# Side-chain swaps in a minibinder against a PadR regulator

The target is a PadR-family transcriptional regulator from Amygdalobacter, possibly a single domain of it.

Target sequence: MGGDKTGMYYSVSAQLIECMILAIVAKADSYGYEISRSIKQVADIKESTLYPILKRLVNSSFLTTYEEEIQGRRRKYYHLTEEGQGQLAMLRSEWKTYRSVLDAIIVEGKTYDE

Starting 80-residue minibinder: SELLRKKIKKKILQKIFSKLENIERKLTNEYNELIEKGDDIEKAIEVYKKIEAVDAVAADVSNEIFQLFEEIDELEEELQ

Computed backbone of the complex, before any changes:
């Protein structure tokens, strides 16, 4: 874990991790270690978990990859595709709905018919 | 075999990466304590520079691990 551990009480689903990866890459092209560090702020994710998700996102055409050499270091960067932008938009919409339902139950104590 | 050698290398690097994470965490805790006390700016700067150095090495090791995941997948697909 690079830095302080926060937000560890609740587990984070694979779908939410996918959304976070797409959102991170949407802000700027990124590489595995950088993505991992960002996610570790809320979930203790290992490379053995992160790599298959990244591979799946590339295979689904939501991300593309390229290599860049910086000071003799070769790193694989991920770039959000147009299809990935559409997927992220859908996932953000689902998150807003999900968050609203959770808040209604957890924070406000609402039940099914309220 | 080439596949086995890569798998062994990956496991070794994963252990090294875990150690680097532990070192960075300890340094980060030390830095935070120095900032909370606020009485030794020069030591805080020294510890911060160590964190940056460890982070750079951790990033390189992580990159190698991701590359090995890809290489192993490619070799396993060739065998399938």
């Amino acid at each position: 874990m690079g830095g302080d551990k926060t937000g560890m009480y609740y587990s984070v689903s694979a779908q939410l991790i996918e959304c976070m990866i797409l959102a991170i890459v949407a802000k700027a092209d990124s590489y595995g270690y950088e993505i991992s560090r960002s996610i570790k702020q809320v979930a203790d994710i290992k490379e053995s978990t992160l790599y298959p998700i990244l591979k799946r996102l590339v295979n689904s055409s939501f991300l593309t990859t390229y290599e860049e050499e910086i000071q003799g270091r070769r790193r694989k960067y991920y770039h959000l595709t147009e299809e990935g932008q559409g997927q992220l938009a859908m996932l953000r919409s689902e998150w807003k709905t999900y968050r609203s339902v959770l808040d209604a139950i957890i924070v406000e104590g609402k039940t099914y018919d309220e | 075999s080439e596949l086995l050698r890569k798998k062994i290398k990956k496991k070794i690097l994963q252990k090294i990466f875990s150690k680097l994470e532990n070192i960075e965490r300890k340094l980060t805790n030390e830095y935070n304590e120095l900032i909370e006390k606020g009485d030794d700016i020069e030591k805080a700067i020294e510890v911060y520079k160590k964190i940056e150095a460890v982070d750079a090495v951790a990033a390189d090791v992580s990159n190698e691990i991701f590359q090995l995941f890809e290489e192993i997948d490619e070799l396993e697909e060739e065998l399938q």

The site on the target combines tyrosines (Tyr31, Tyr33, Tyr51) and Glu47 with basic residues on helices (Arg37, Lys40, Lys55) and strands (Arg73, Arg75, Lys76). The binder meets it mainly through helix 2.

All structures and effects here are computed, and none is confirmed by experiment. Each mutant is built on and compared with the template, the best design so far.

## 1. Asp60Trp and Phe69Val

With Asp60Trp and Phe69Val, predicted binding is much weaker. Trp60 still touches target Arg73 but cannot replace the aspartate's salt bridges to Arg73 and Arg75. The smaller Val69 reaches target Ser48 and Tyr51 but no longer Glu47. Either loss could matter.

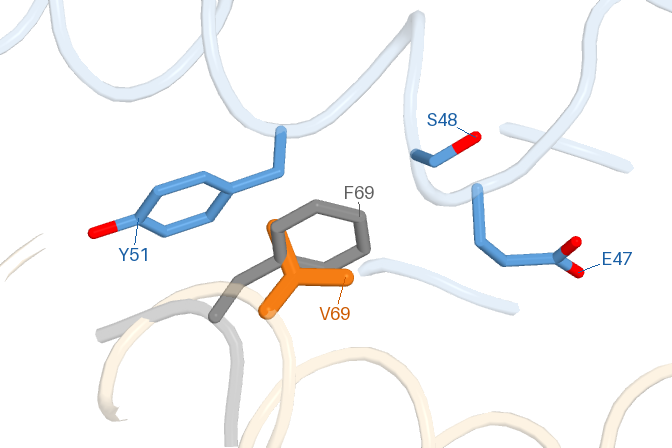
Phe69Val beside target Glu47, Ser48 and Tyr51, with the old side chain gray, the new one orange and target residues blue. Here and below, any dashes link polar atoms that lie close in one sampled model; some don't hold up in repeat predictions, and the text doesn't count them.

## 2. Phe17Tyr and Asp73Leu

Phe17Tyr with Asp73Leu has a negative predicted effect. On helix 1, Tyr17 adds a hydrogen bond to target Glu47. Leu73 merely rests against target Lys55, giving up a salt bridge there and a hydrogen bond to Tyr51, which may outweigh that gain.

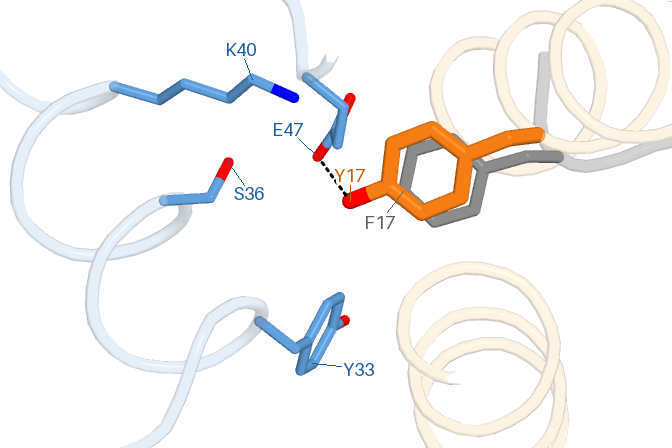
Phe17Tyr near target Tyr33, Lys40 and Glu47.

## 3. Asn29Asp and Glu70Tyr

The Asn29Asp, Glu70Tyr mutant is expected to be a weaker binder. Position 29 makes no lasting target contact either way. The likelier cause is Tyr70, which loses the glutamate's salt bridge to target Lys76 and only grazes that residue and Tyr51.

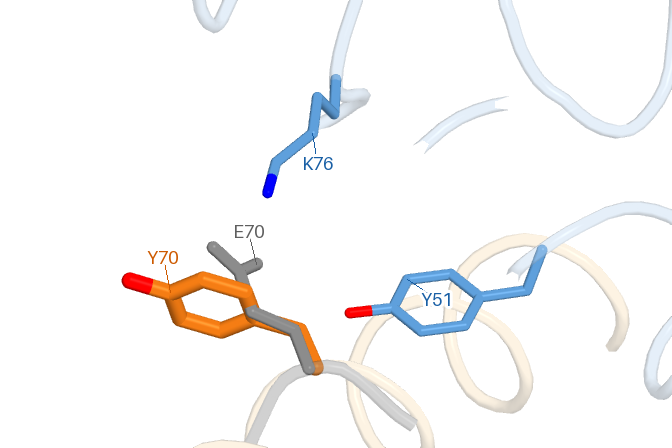
Glu70Tyr with target Tyr51 and Lys76.

## 4. Ala58Lys and Glu70Asp

Ala58Lys and Glu70Asp give stronger predicted binding, and both enter the template. Lys58 lies against target Tyr33, as alanine does. Asp70 keeps the salt bridge to target Lys76 and adds packing and a hydrogen bond with Tyr51. The shorter acid may fit better, though neither swap is tested alone.

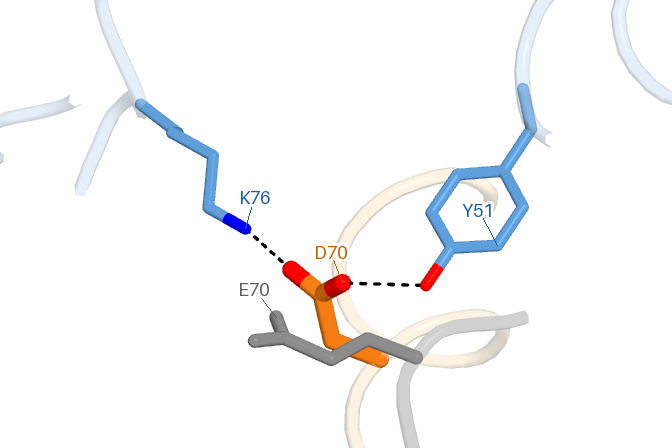
Glu70Asp with target Tyr51 and Lys76.

## 5. Phe17Leu and Ala59Gln

Phe17Leu plus Ala59Gln leaves predicted binding about the same, so neither is kept. Gln59 gains packing and a hydrogen bond with target Tyr31, while Leu17 loses the ring's contact with target Tyr33 and only brushes Glu47. The changes may offset each other.

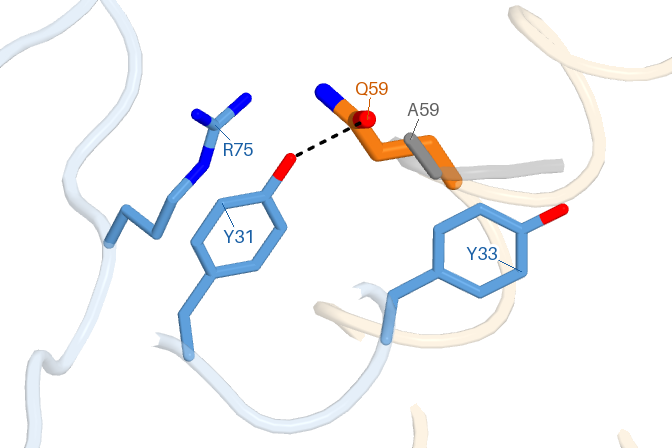
Ala59Gln beside target Tyr31, Tyr33 and Arg75.

## 6. Glu24Leu and Asp73Phe

For Glu24Leu with Asp73Phe, the predicted effect is negative. Binder Glu24 has little contact to lose. Phe73 leans on target Lys55 without the aspartate's salt bridge or its hydrogen bond to Tyr51, again suggesting that hydrophobic contact is a poor substitute here.

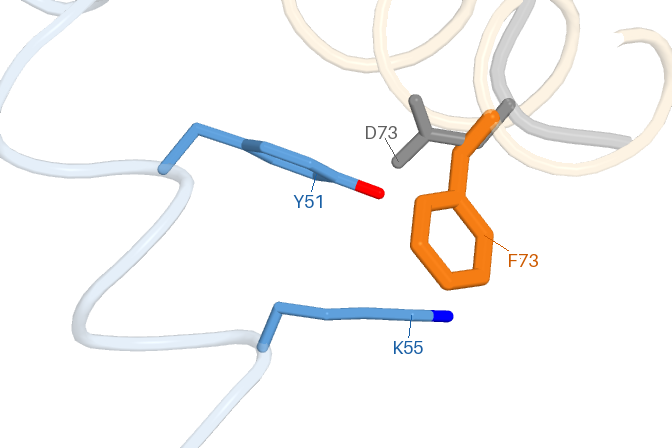
Asp73Phe with target Tyr51 and Lys55.

## 7. Lys58Trp and Phe69Ile

Lys58Trp and Phe69Ile make predicted binding far weaker. In the template, Lys58 touches target Tyr33 and Phe69 covers target Glu47, Ser48 and Tyr51. The mutant cannot be placed reliably on the target, so its contacts offer no explanation.

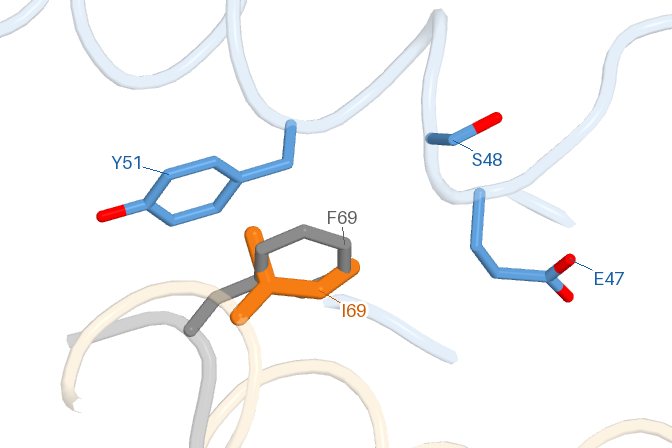
Phe69Ile with target Glu47, Ser48 and Tyr51.

## 8. Glu24Ser and Lys58His

Carrying Glu24Ser and Lys58His, this mutant is expected to bind more weakly. Ser24 makes no stable contact. His58 gains a hydrogen bond to target Tyr33, but binder Asp55 loses its own hydrogen bond and packing with that tyrosine, possibly a poor trade.

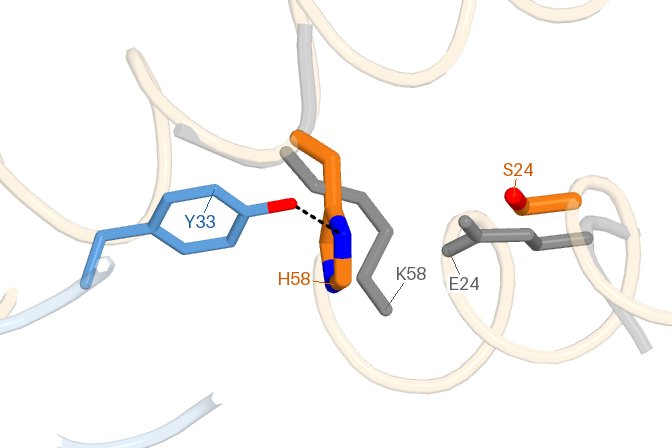
Lys58His and Glu24Ser with target Tyr33.

## 9. Ala59Asp and Asn63Glu

Ala59Asp with Asn63Glu has a positive predicted effect and becomes the template. Asp59 retains alanine's contact with target Tyr33, adding a hydrogen bond to Tyr31 and a salt bridge to Arg75. Position 63 trades a hydrogen bond with the target backbone at Arg74 for bonds at Gly32 and Tyr33. Carboxylates suit both arginines and backbone NH groups, so either swap could contribute.

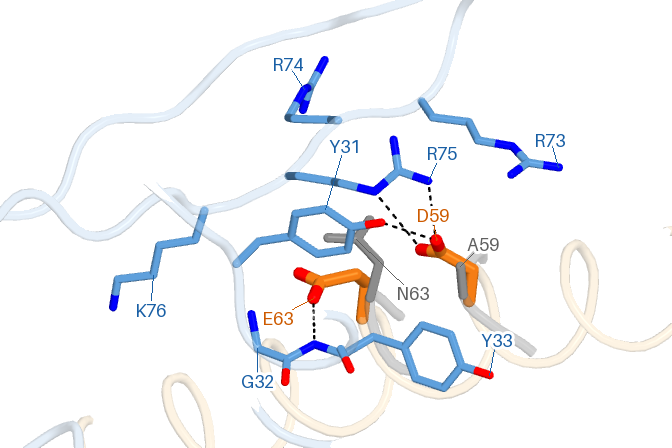
Asn63Glu and Ala59Asp among target Tyr31, Gly32, Tyr33, Arg74 and Arg75.

## 10. Asn22Asp and Phe69Glu

After Asn22Asp and Phe69Glu, predicted binding is weaker. Position 22 stays off the interface. Glu69 touches target Tyr51 but loses Glu47 and Ser48, and an acid probably fits badly so near the target's glutamate.

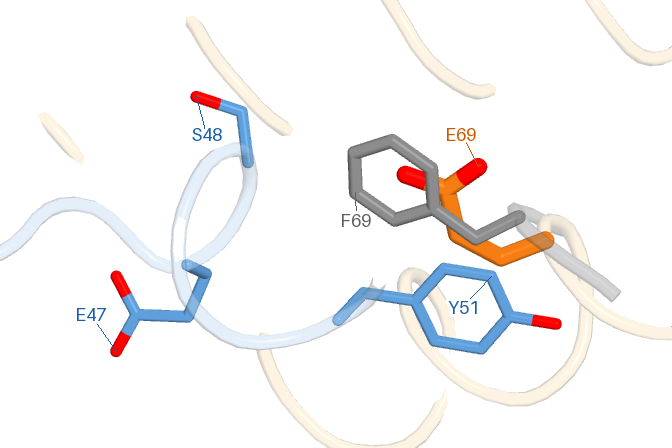
Phe69Glu beside target Glu47, Ser48 and Tyr51.

## 11. Glu21Asp and Arg25Lys

Glu21Asp and Arg25Lys have a roughly neutral predicted effect, and the template stands. Asp21 loses the salt bridge to target Lys40 and sits near the like-charged target Asp4. Lys25 forms a salt bridge with Asp4, which the arginine only skims, perhaps compensating.

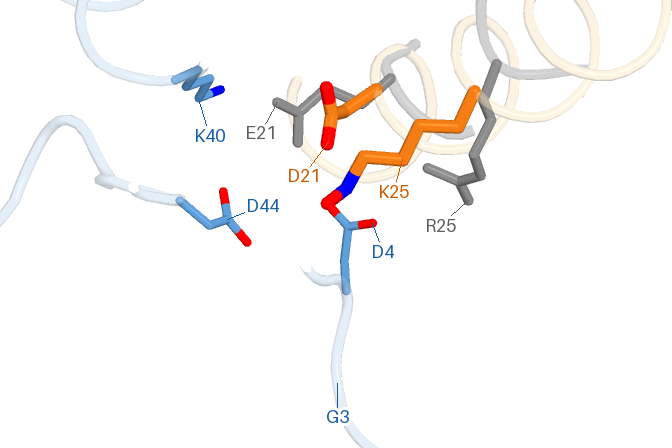
Arg25Lys and Glu21Asp near target Asp4 and Lys40.

## 12. Phe17Leu and Phe69Met

The Phe17Leu, Phe69Met mutant is expected to be a stronger binder, and both swaps carry forward. Flexible Met69 preserves the ring's contacts with target Glu47, Ser48 and Tyr51, while Leu17 gives up most of its position's contact. Binder Ser62 and Glu63 gain packing against target Glu47 and Tyr33, respectively, so the pair may let helix 2 settle better.

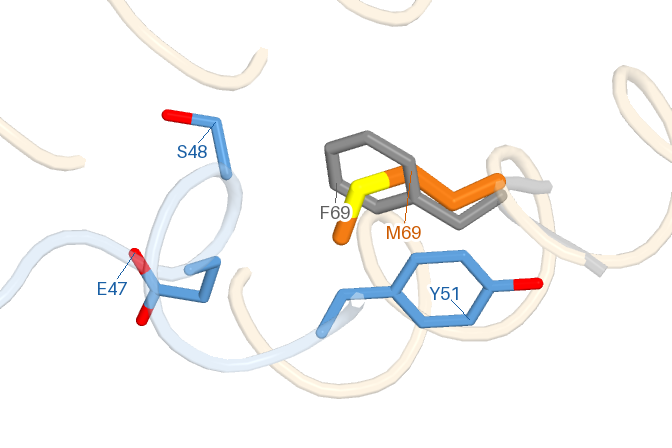
Phe69Met beside target Glu47, Ser48 and Tyr51.

## 13. Asp59Thr and Glu77Tyr

Asp59Thr together with Glu77Tyr weakens predicted binding. Thr59 still touches target Tyr33 but loses Tyr31 and Arg75, and Tyr77 drops the salt bridge to target Lys55. Removing two acids from opposite basic residues plausibly explains the decline.

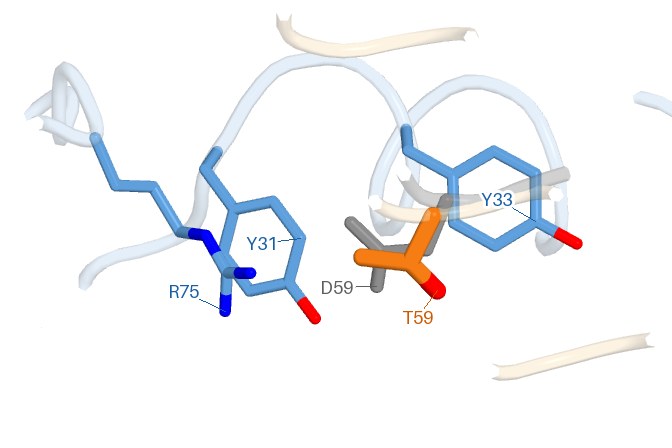
Asp59Thr with target Tyr31, Tyr33 and Arg75.

## 14. Leu17Ile and Ser18Thr

With Leu17Ile and Ser18Thr, predicted binding is essentially unchanged, and neither is adopted. Ile17 grazes target Glu47 just as leucine does, and Thr18 loses only a faint contact with target Lys5.

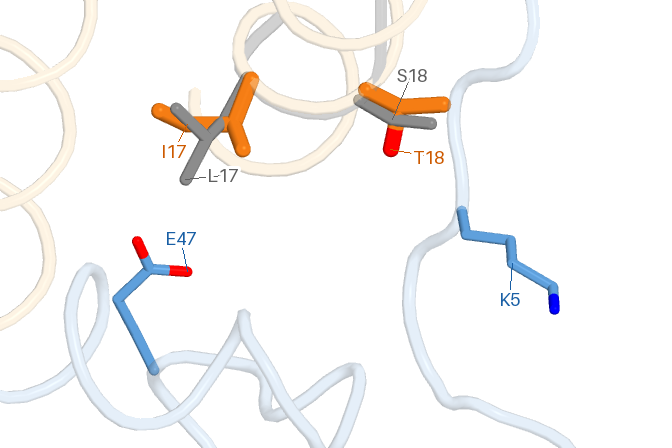
Leu17Ile and Ser18Thr near target Lys5 and Glu47.

## 15. Leu68Ile and Met69Glu

For Leu68Ile and Met69Glu, the predicted effect is negative. Position 68 has no consistent target contact, which points toward Glu69. Once more, it holds target Tyr51 but lets go of Glu47 and Ser48.

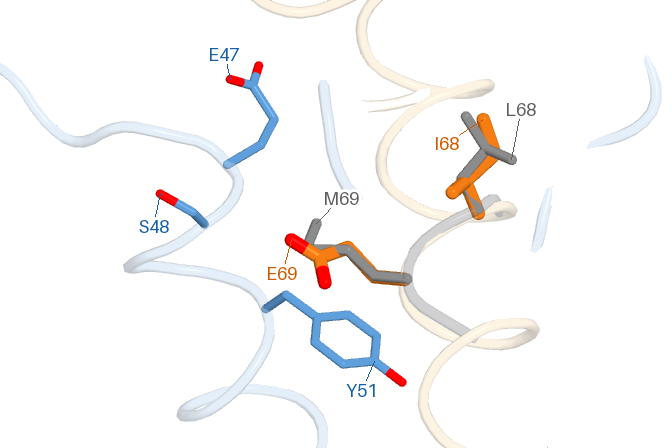
Met69Glu and Leu68Ile with target Glu47, Ser48 and Tyr51.

## 16. Asp55Glu and Asp73Ile

Combining Asp55Glu and Asp73Ile is expected to give a much weaker binder. Glu55 retains the hydrogen bond to target Tyr33 and the salt bridge to Arg37. Ile73 contacts target Tyr51 and Lys55 without the aspartate's polar bonds, and binder Glu77 also loses its bridge to Lys55. Position 73 is the likelier cause, though Glu55 does lose packing against Tyr33.

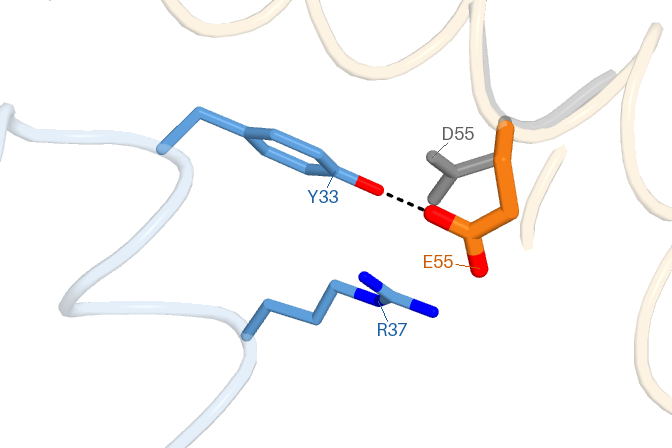
Asp55Glu beside target Tyr33 and Arg37.

## 17. Asp59Lys and Met69Glu

Asp59Lys and Met69Glu lead to weaker predicted binding. Lys59 replaces the salt bridge to target Arg75 with a nearby like charge and loses the hydrogen bond to Tyr31. Glu69 loses contact with target Glu47. Both may be charge mismatches.

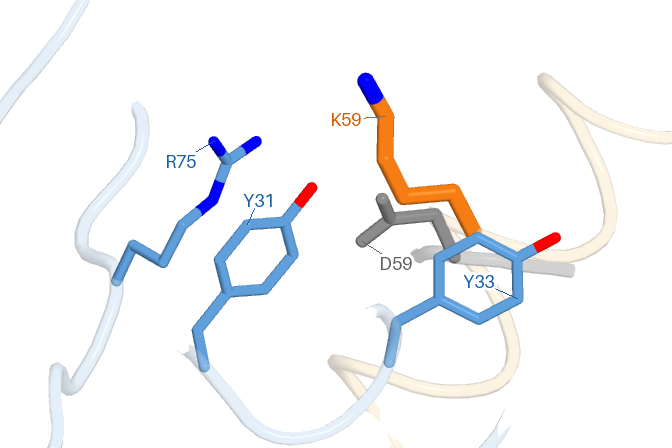
Asp59Lys with target Tyr31, Tyr33 and Arg75.

## 18. Arg25Lys and Met69Phe

Arg25Lys with Met69Phe makes little difference to predicted binding, so the template stays. Position 25 does not engage the target here, and Phe69 covers the same three target residues as methionine. This cautions against crediting methionine alone for mutant 12.

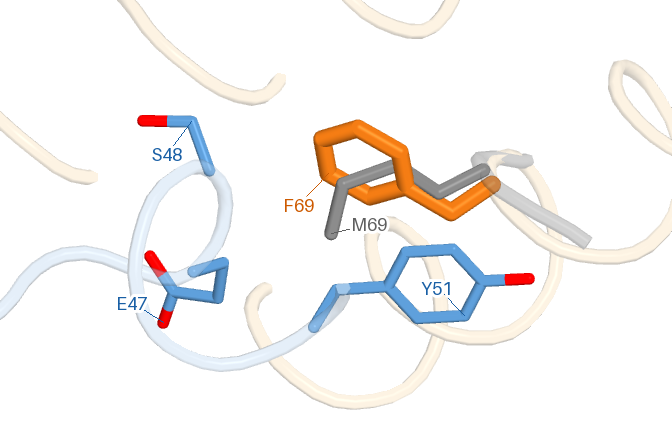
Met69Phe beside target Glu47, Ser48 and Tyr51.

## 19. Lys58Trp and Asp60Gln

Lys58Trp and Asp60Gln have a strongly negative predicted effect. Trp58 extends its packing from target Tyr33 to Arg37 and Lys40, but binder Asp55 and Asp59 lose their hydrogen bonds to target Tyr33 and Tyr31. Neutral Gln60 forfeits the salt bridges to target Arg73 and Arg75. The extra packing apparently cannot cover these polar losses.

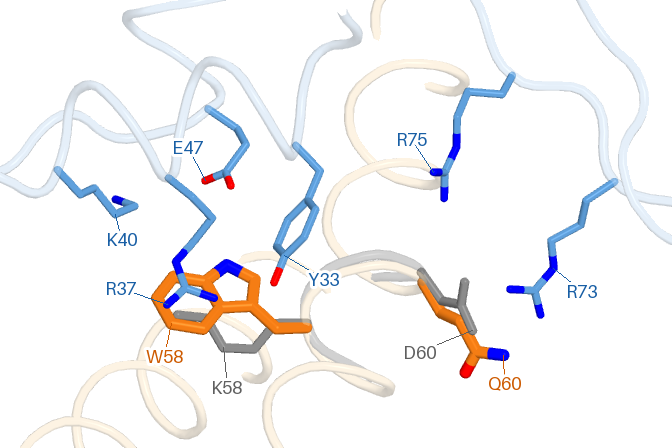
Lys58Trp and Asp60Gln among target Tyr33, Arg37, Lys40, Arg73 and Arg75.

## What this target wants from a binder

The best design is mutant 12, with far stronger predicted binding than the start and a confidently modelled interface. It carries Phe17Leu, Ala58Lys, Ala59Asp, Asn63Glu, Phe69Met and Glu70Asp.

Final sequence: SELLRKKIKKKILQKILSKLENIERKLTNEYNELIEKGDDIEKAIEVYKKIEAVDAVKDDVSEEIFQLMDEIDELEEELQ

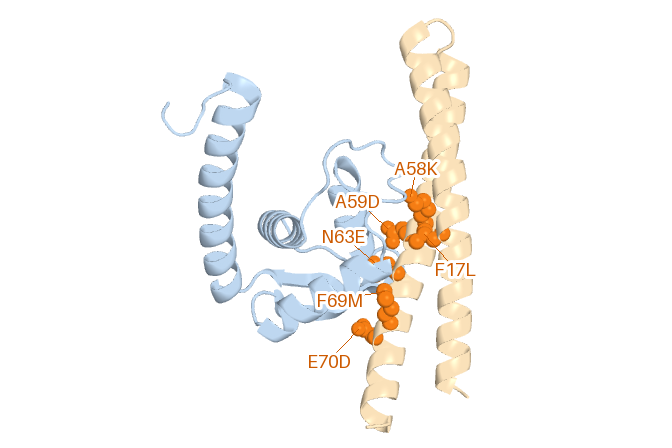
The final complex, with the target pale blue, the binder pale orange and side chains that differ from the start as orange spheres.

The predictions favor acids along helix 2, especially aspartates that pair with a basic residue while hydrogen bonding to a tyrosine. Binder Asp55 does this with target Arg37 and Tyr33, Asp59 with target Arg75 and Tyr31, Asp70 with target Lys76 and Tyr51, and Asp73 with target Lys55 and Tyr51. Binder Asp60, Glu77 and helix 1's Glu21 add salt bridges, while Glu63 bonds to the target backbone.

Between the acids, the models favor a hydrophobic patch of binder Ile65, Phe66 and methionine or phenylalanine at 69, lying over the target helix from Glu47 to Tyr51.

They disfavor hydrophobic residues at binder position 73, removing the acids at 59, 60 or 70, tryptophan or histidine at 58, and glutamate or β-branched residues at 69. Because every mutant carries two swaps, these single-position preferences remain inferences, best supported where they recur, as at 69 and 73.